The target is a zeta toxin family protein from Enterobacterales.

Target sequence: MDNSLLEPLGLEVKDAVKDILFKHVTDGKTNDLPPDVIFMAGSPAAGKTELLNRLIEQHELTDFVRIDADDFRWWFPYYNEENSVFFQKPASKMVDYIYKQSLKNNFQIIMDSTFSSKGIAEQNFDAAFKAGYTVFLNYVYLDPVTAWEYAQTRRTYRGH

Starting minibinder sequence: MKIYRFPFEAKKEKRPINIILIVIFDGDDEEALLEALKKFFDLFFDDEEDFEEFLSEFLEFLRQ

Predicted structure:
């Protein structure tokens, strides 16, 4: 595949599959309670994904719609880890669509997005506030020398 | 290695953001931790005094 065609193709695929993806990530999830959004931030140290997965399982966060650009990239034909730069814009637009559809439909949300832009972070907070959401932010600092499995020790969000 | 959880409420344009710091930290490199926090939390504090007060509270919590 000519790499110059990957971004335009990704944008077309995004529009074609966005509602199927939305149905997939929301399947079986609750949207009838005062809604929360949890923004995940922190260093991209090794083990972060494993920690987040363990937090989700042990704190009953499986009912939350997880929005993760890295997961969404696999929905694009021809995507692989070596060509991810060509899918950044399609994946970003997919994240934005799924986030805003989830807000409109009152789903519980985990935003596993990079805080690489202050302006984008503020826009996402504003959208959540306008939709009547309670906003939570988990900032995770992992010592680069050490990875630790959170799930072995305690629940994080419930303050028990 | 210890896991620290430090909840606090920040405000952005009078709207609350409920922050939970989850810090996995061995106790010896506070400068790296504080530098990382400063780079990220600039979003939430308009005033250096507010951020320094937050850091003071967090350091007190961390050193217990």
């Amino acid at each position: 595949m000519d790499n110059s065609l990957l971004e335009p193709l990704g944008l077309e695929v995004k529009d074609a599959v966005k509602d199927i993806l939305f149905k997939h990530v929301t399947d079986g999830k609750t949207n009838d309670l005062p809604p929360d959004v949890i923004f995940m931030a922190g260093s991209p140290a090794a083990g972060k994904t494993e920690l987040l997965n363990r937090l989700i399982e042990q704190h009953e966060l499986t009912d939350f719609v997880r929005i993760d650009a890295d997961d969404f990239r696999w929905w694009f034909p021809y995507y692989n880890e070596e060509n991810s730069v060509f899918f950044q814009k399609p994946a970003s637009k997919m994240v934005d669509y799924i986030y805003k559809q989830s807000l409109k439909n009152n789903f519980q949300i985990i935003m596993d997005s990079t805080f690489s832009s202050k302006g984008i972070a503020e826009q996402n907070f504003d959208a959540a506030f306008k939709a009547g959401y309670t906003v939570f932010l988990n900032y995770v600092y992992l010592d680069p020398v050490t990875a630790w499995e959170y799930a072995q020790t305690r629940r994080t969000y419930r303050g028990h | 290695m210890k896991i620290y959880r430090f909840p606090f409420e920040a405000k952005k344009e009078k709207r609350p953001i409920n922050i939970i710091l989850i810090v996995i930290f061995d106790g010896d490199d506070e400068e790296a931790l504080l530098e990382a926090l400063k780079k990220f939390f600039d979003l939430f504090f308009d005033d250096e005094e507010d951020f320094e007060e937050f850091l003071s509270e967090f350091l007190e919590f961390l050193r217990q």

All structures and binding effects described here, however plausible, are computed predictions rather than measurements.

The first variant is I24→M/L33→E. Binder I24 pairs its backbone with target Y141 and D143 and rests against L142, while helical L33 lies on target Y141. Predicted verdict: impaired binder. M24 keeps the pairing but turns to target L51 and V140, and E33 gains hydrogen bonds to S43 and L142. The binder shifts and its A36 leaves Y141, so the new contacts may come at the cost of overall fit.

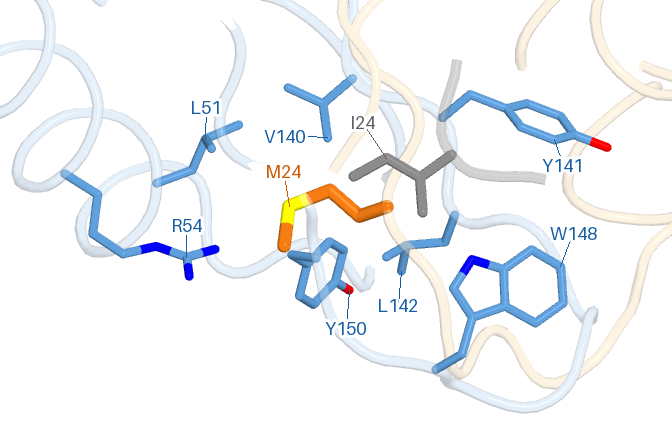
I24→M near target L51, V140, Y141 and L142, with the old side chain gray, the new one orange and the target blue. Here and below, any dashes link polar atoms that lie close in one sampled model; the text counts only contacts that most of the models share.

I24→V/F40→M alters the same strand position along with helical F40, which nestles among target A41, F115, L137 and Y139. With these substitutions, the binder is predicted to grip worse. V24 preserves the contacts of isoleucine, but M40 reaches only Y139. A flexible methionine probably fills this hydrophobic site less well than a ring.

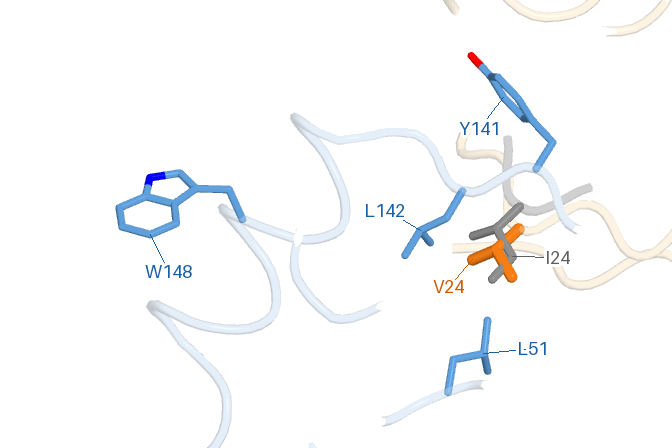
I24→V near target Y141 and L142.

In N18→P/L21→I, the original N18 pairs its backbone with target V135 and L137, and L21 leans on Y139. If both substitutions are applied, binding is expected to go down. The pose moves, leaving P18 on target F129 and I21 on L137. Proline has no backbone amide hydrogen to donate, which likely disrupts the strand pairing.

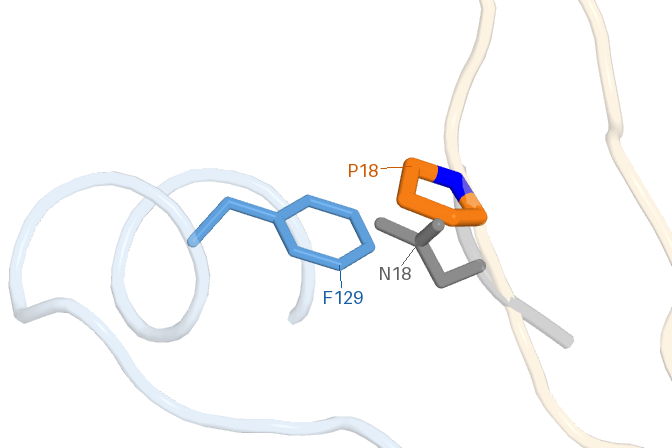
N18→P near target F129, with the old binder laid onto the new pose.

Consider I3→N/I17→F. Binder I3 has no steady target contact, whereas I17 fits among target F125, F129 and V135. The pair tends to worsen modelled binding. N3 only grazes target Y150, F17 loses V135, and the binder strand slips to different backbone partners. The ring may be too bulky to sit where isoleucine does.

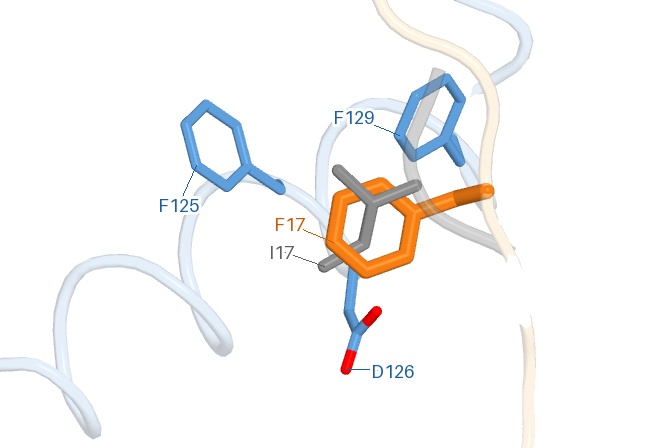
I17→F near target F125 and F129, with the old binder laid onto the new pose.

P16→Y/F44→L replaces a proline that brushes target F129 and V135 and a helix residue that contacts F125 and L137. This variant is a weaker predicted binder than the parent sequence. Y16 stays peripheral, L44 loses target L137, and binder K12 loses its salt bridge to target E122. Leucine may be too short to span the patch.

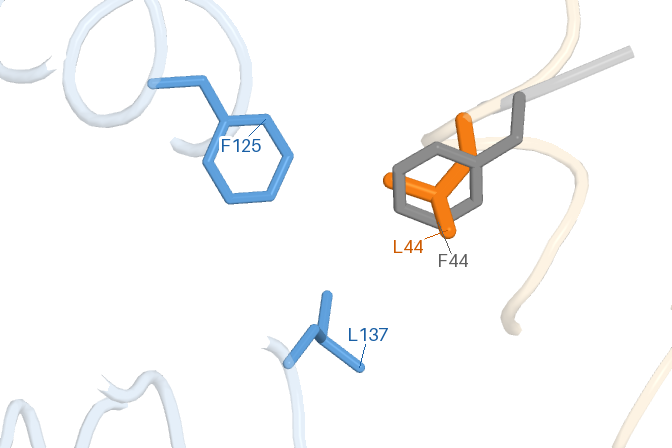
F44→L near target F125 and L137.

Next is R15→Y/L37→E, where binder R15 rests on target F129 and L37 on Y139. Predicted verdict: severely impaired binder. No reliable bound structure emerges, so new contacts cannot be read. Burying a charge in place of L37 is a plausible cause, though the tyrosine could contribute.

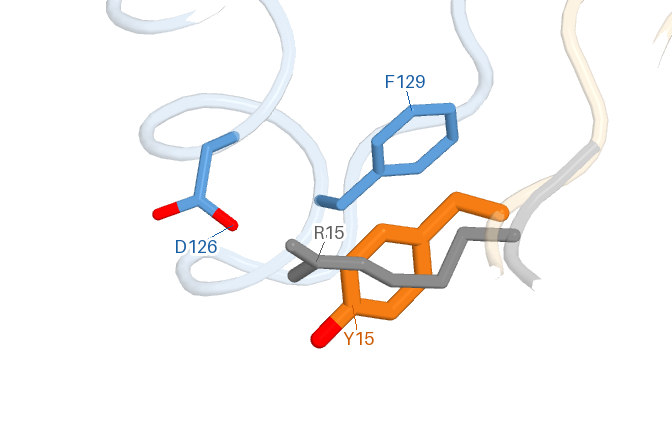
R15→Y near target D126 and F129.

L33→A/F40→G trims the binder helix where it covers target Y141 and the site around F115 and L137. With this pair, the modelled grip is far worse. The binder's placement becomes uncertain. Both substitutions remove hydrophobic bulk, and glycine may also destabilize the helix.

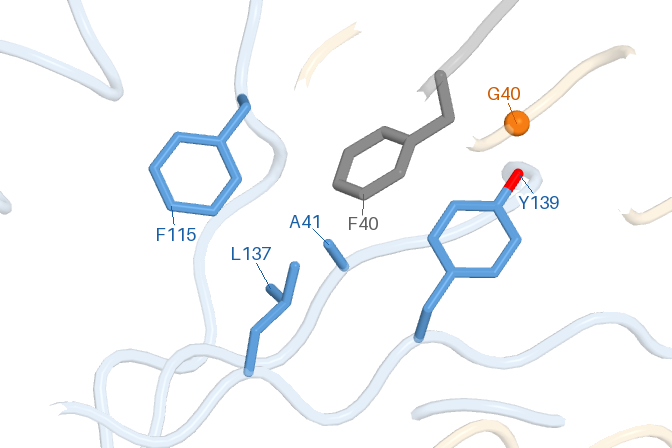
F40→G near target A41, F115, L137 and Y139.

L33→M/F41→R changes the binder's contact with target Y141 and a helix ring that lies against Y139. If it is applied, predicted binding falls steeply. Again there is no trustworthy pose. Methionine is a mild replacement for leucine, so the charged arginine in a hydrophobic layer is the likelier culprit.

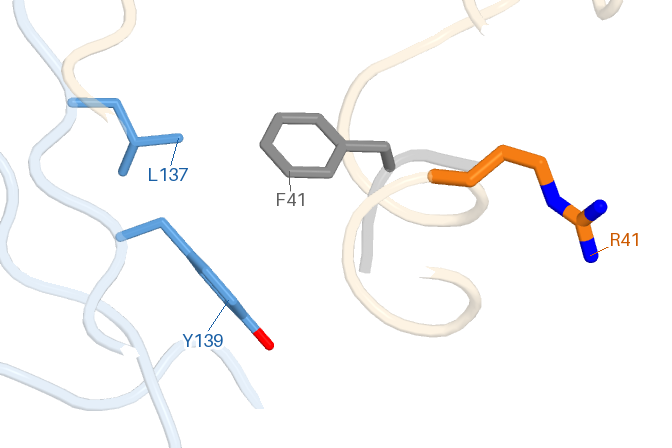
F41→R near target L137 and Y139.

Consider K12→H/E13→K. Binder K12 forms a salt bridge with target E122 but sits near the like charge of K118, and loop residue E13 has no steady partner. Together the substitutions tend to improve predicted binding. H12 settles against target E122 and F125, while K13 forms a salt bridge with D126. Relieving repulsion and matching an acidic helix face could both help. This variant becomes the parent sequence.

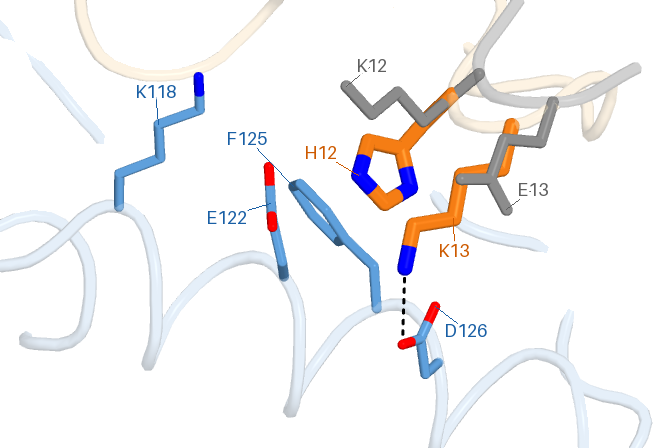
K12→H/E13→K near target K118, E122, F125 and D126.

D29→F/L37→V replaces a loop residue with no lasting target contact and the leucine on target Y139. The variant is computed to bind more weakly than the parent sequence. Neither new side chain engages the target, and binder V23 and L33 lose Y141. Valine, shorter and less suited to helices, may unsettle this packing.

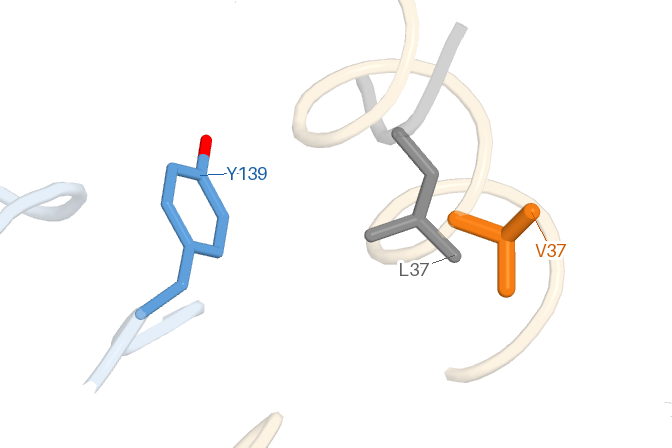
L37→V near target Y139.

The next variant is I20→Q/D26→N. Binder I20 pairs its backbone with target L137 and Y139, and loop residue D26 skims D143 and T146. Predicted verdict: equivalent binder. Both replacements behave like the originals, presumably because position 20 works through its backbone and position 26 is peripheral. The parent sequence stays.

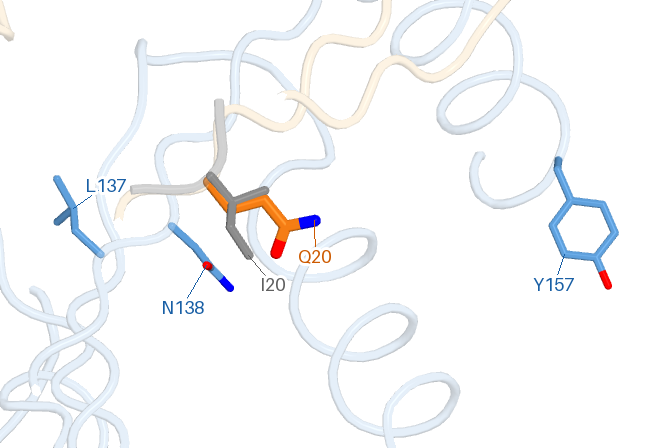
I20→Q near target L137 and N138.

N18→Y/L21→V revisits the strand residues that lie on target F136 and Y139, respectively. With these changes, the binder is expected to grip about the same. Y18 keeps the backbone pairing and adds target T134, but V21 nearly loses Y139. A gain and a loss may cancel, and neither substitution is kept.

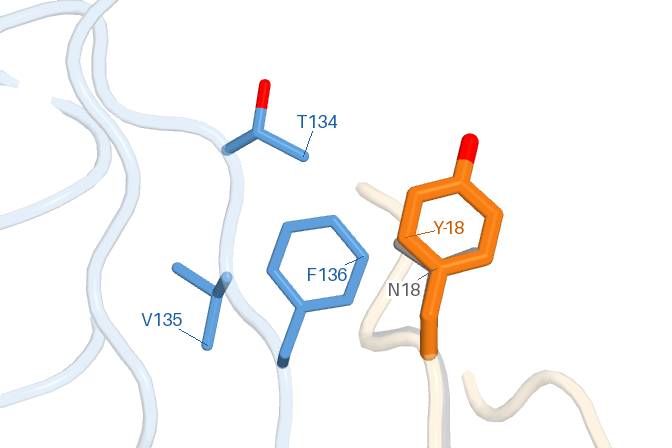
N18→Y near target T134, V135 and F136.

N18→Y/F51→L combines the same replacement beside target F136 with one in the binder's second helix, where F51 has no steady target contact. If both are applied, predicted binding goes up. Y18 covers target T134 and F136, and binder H12 gains F129 and a hydrogen bond to D126. L51 stays off the interface. Broader packing by tyrosine, with L21 intact, may explain the gain, but an indirect effect of L51 cannot be excluded. Both substitutions enter the parent sequence.

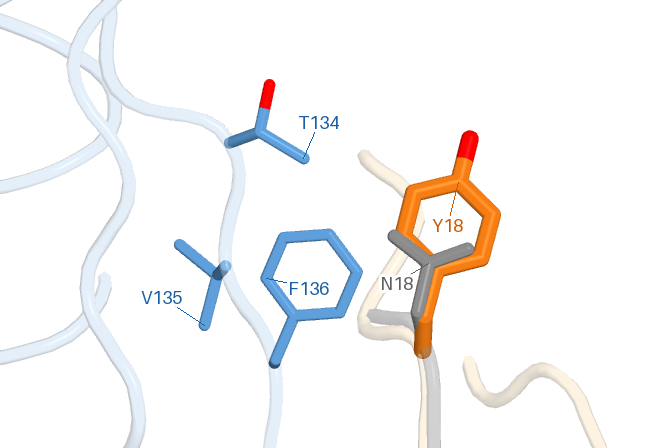
N18→Y beside target T134, V135 and F136.

Consider H12→N/F40→L. Binder H12 now touches target E122, F125, D126 and F129, and F40 still occupies its hydrophobic site. The pair tends to worsen computed binding sharply. No dependable pose remains to inspect. Each change removes a well-packed ring, and either could be responsible.

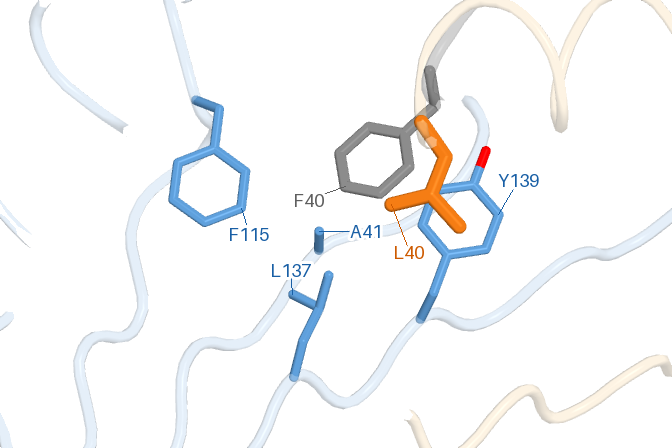
F40→L near target A41, F115, L137 and Y139.

I20→Q/A32→D alters the backbone partner of target L137 and Y139 and a helix alanine that just reaches Y141. This variant is no different from the parent sequence in predicted binding. Q20 keeps the pairing and D32 remains marginal, which suggests that the rim tolerates a charge here. Neither is adopted.

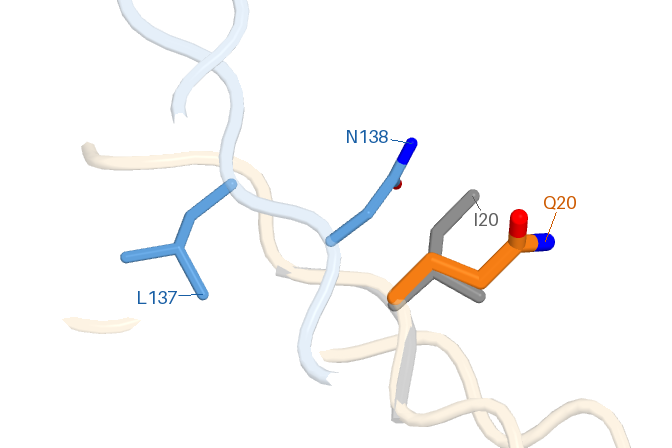
I20→Q beside target L137 and N138.

Next comes P16→V/I20→Q, joining the proline at the fringe of target F129 and V135 with the same backbone-paired isoleucine. Predicted verdict: equivalent binder, so the parent sequence stands. V16 makes only glancing contact and Q20 again pairs normally. Neither side chain appears to contribute much.

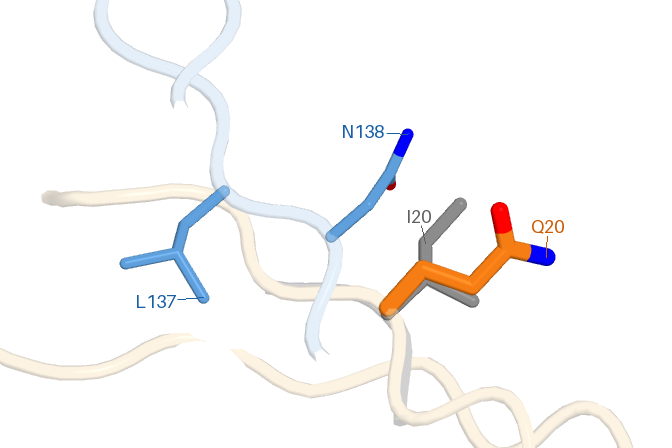
I20→Q next to target L137 and N138.

R15→Q/L21→A shortens binder residues that rest on target F129 and Y139, respectively. With these substitutions, the modelled grip is worse. Q15 still reaches F129, but A21 hardly meets Y139. Lost hydrophobic cover is a likely cost, although removing a positive charge near target D126 may also matter.

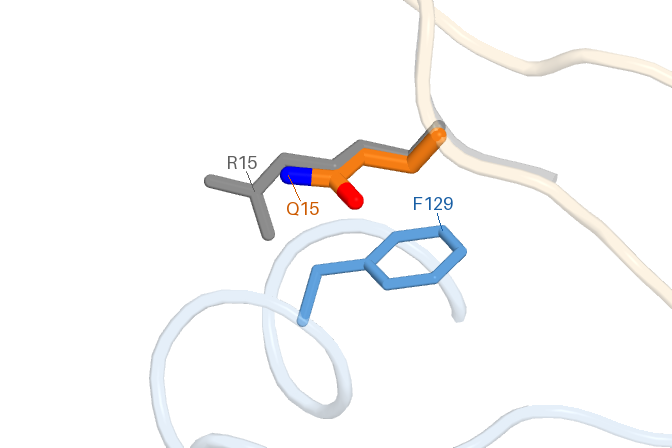
R15→Q near target F129.

A36→V/F40→Y enlarges the helix alanine on target Y141 and the ring among A41, F115, L137 and Y139. If it is applied, binding is predicted to go down. V36 keeps Y141, but Y40 loses F115 and L137, and binder H12 and D26 lose hydrogen bonds to the target. The added hydroxyl may fit poorly in this nonpolar site, or valine may crowd the helix.

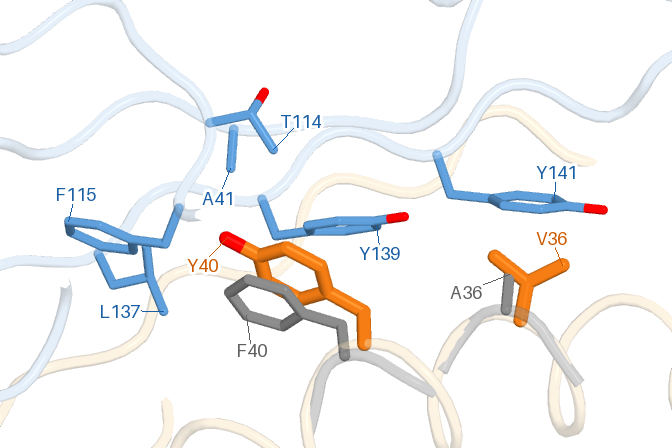
A36→V/F40→Y near target A41, F115, L137, Y139 and Y141.

The best design carries K12→H/E13→K/N18→Y/F51→L and is predicted to bind far better than the start, with a confidently modelled interface.

Final sequence: MKIYRFPFEAKHKKRPIYIILIVIFDGDDEEALLEALKKFFDLFFDDEEDLEEFLSEFLEFLRQ

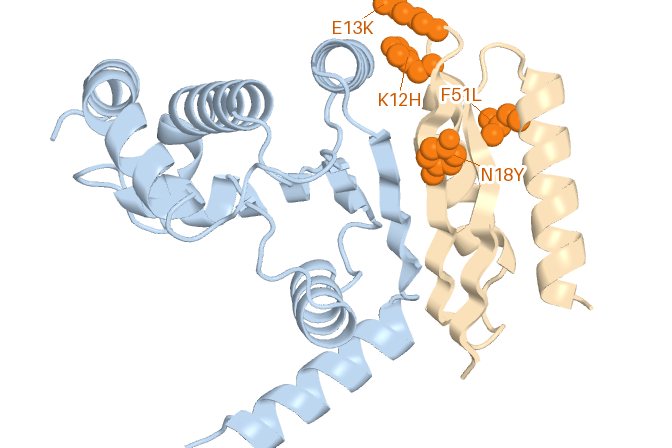
The final complex, with the target pale blue, the binder pale orange and the changed side chains as orange spheres.

The predictions favor a binder strand whose positions 18, 20, 22 and 24 pair their backbones with the target from V135 to D143. Position 20 accepts polar glutamine, while position 18 suits tyrosine over target T134 and F136. Aliphatic I17 and L21 cover the target's F125/F129 patch and Y139, respectively.

They also favor a hydrophobic helix face, with leucines at binder positions 33 and 37 and phenylalanines at 40, 41 and 44, covering target F115, F125, L137, Y139 and Y141. Every variant that replaces F40 fares worse, though each carries another change. Beside the target's acidic E122 and D126, the preferred pair is binder H12 and K13. The changes to avoid, on these predictions, are proline within the paired strand, extra bulk at position 17, and smaller or charged side chains in the helix's hydrophobic layer.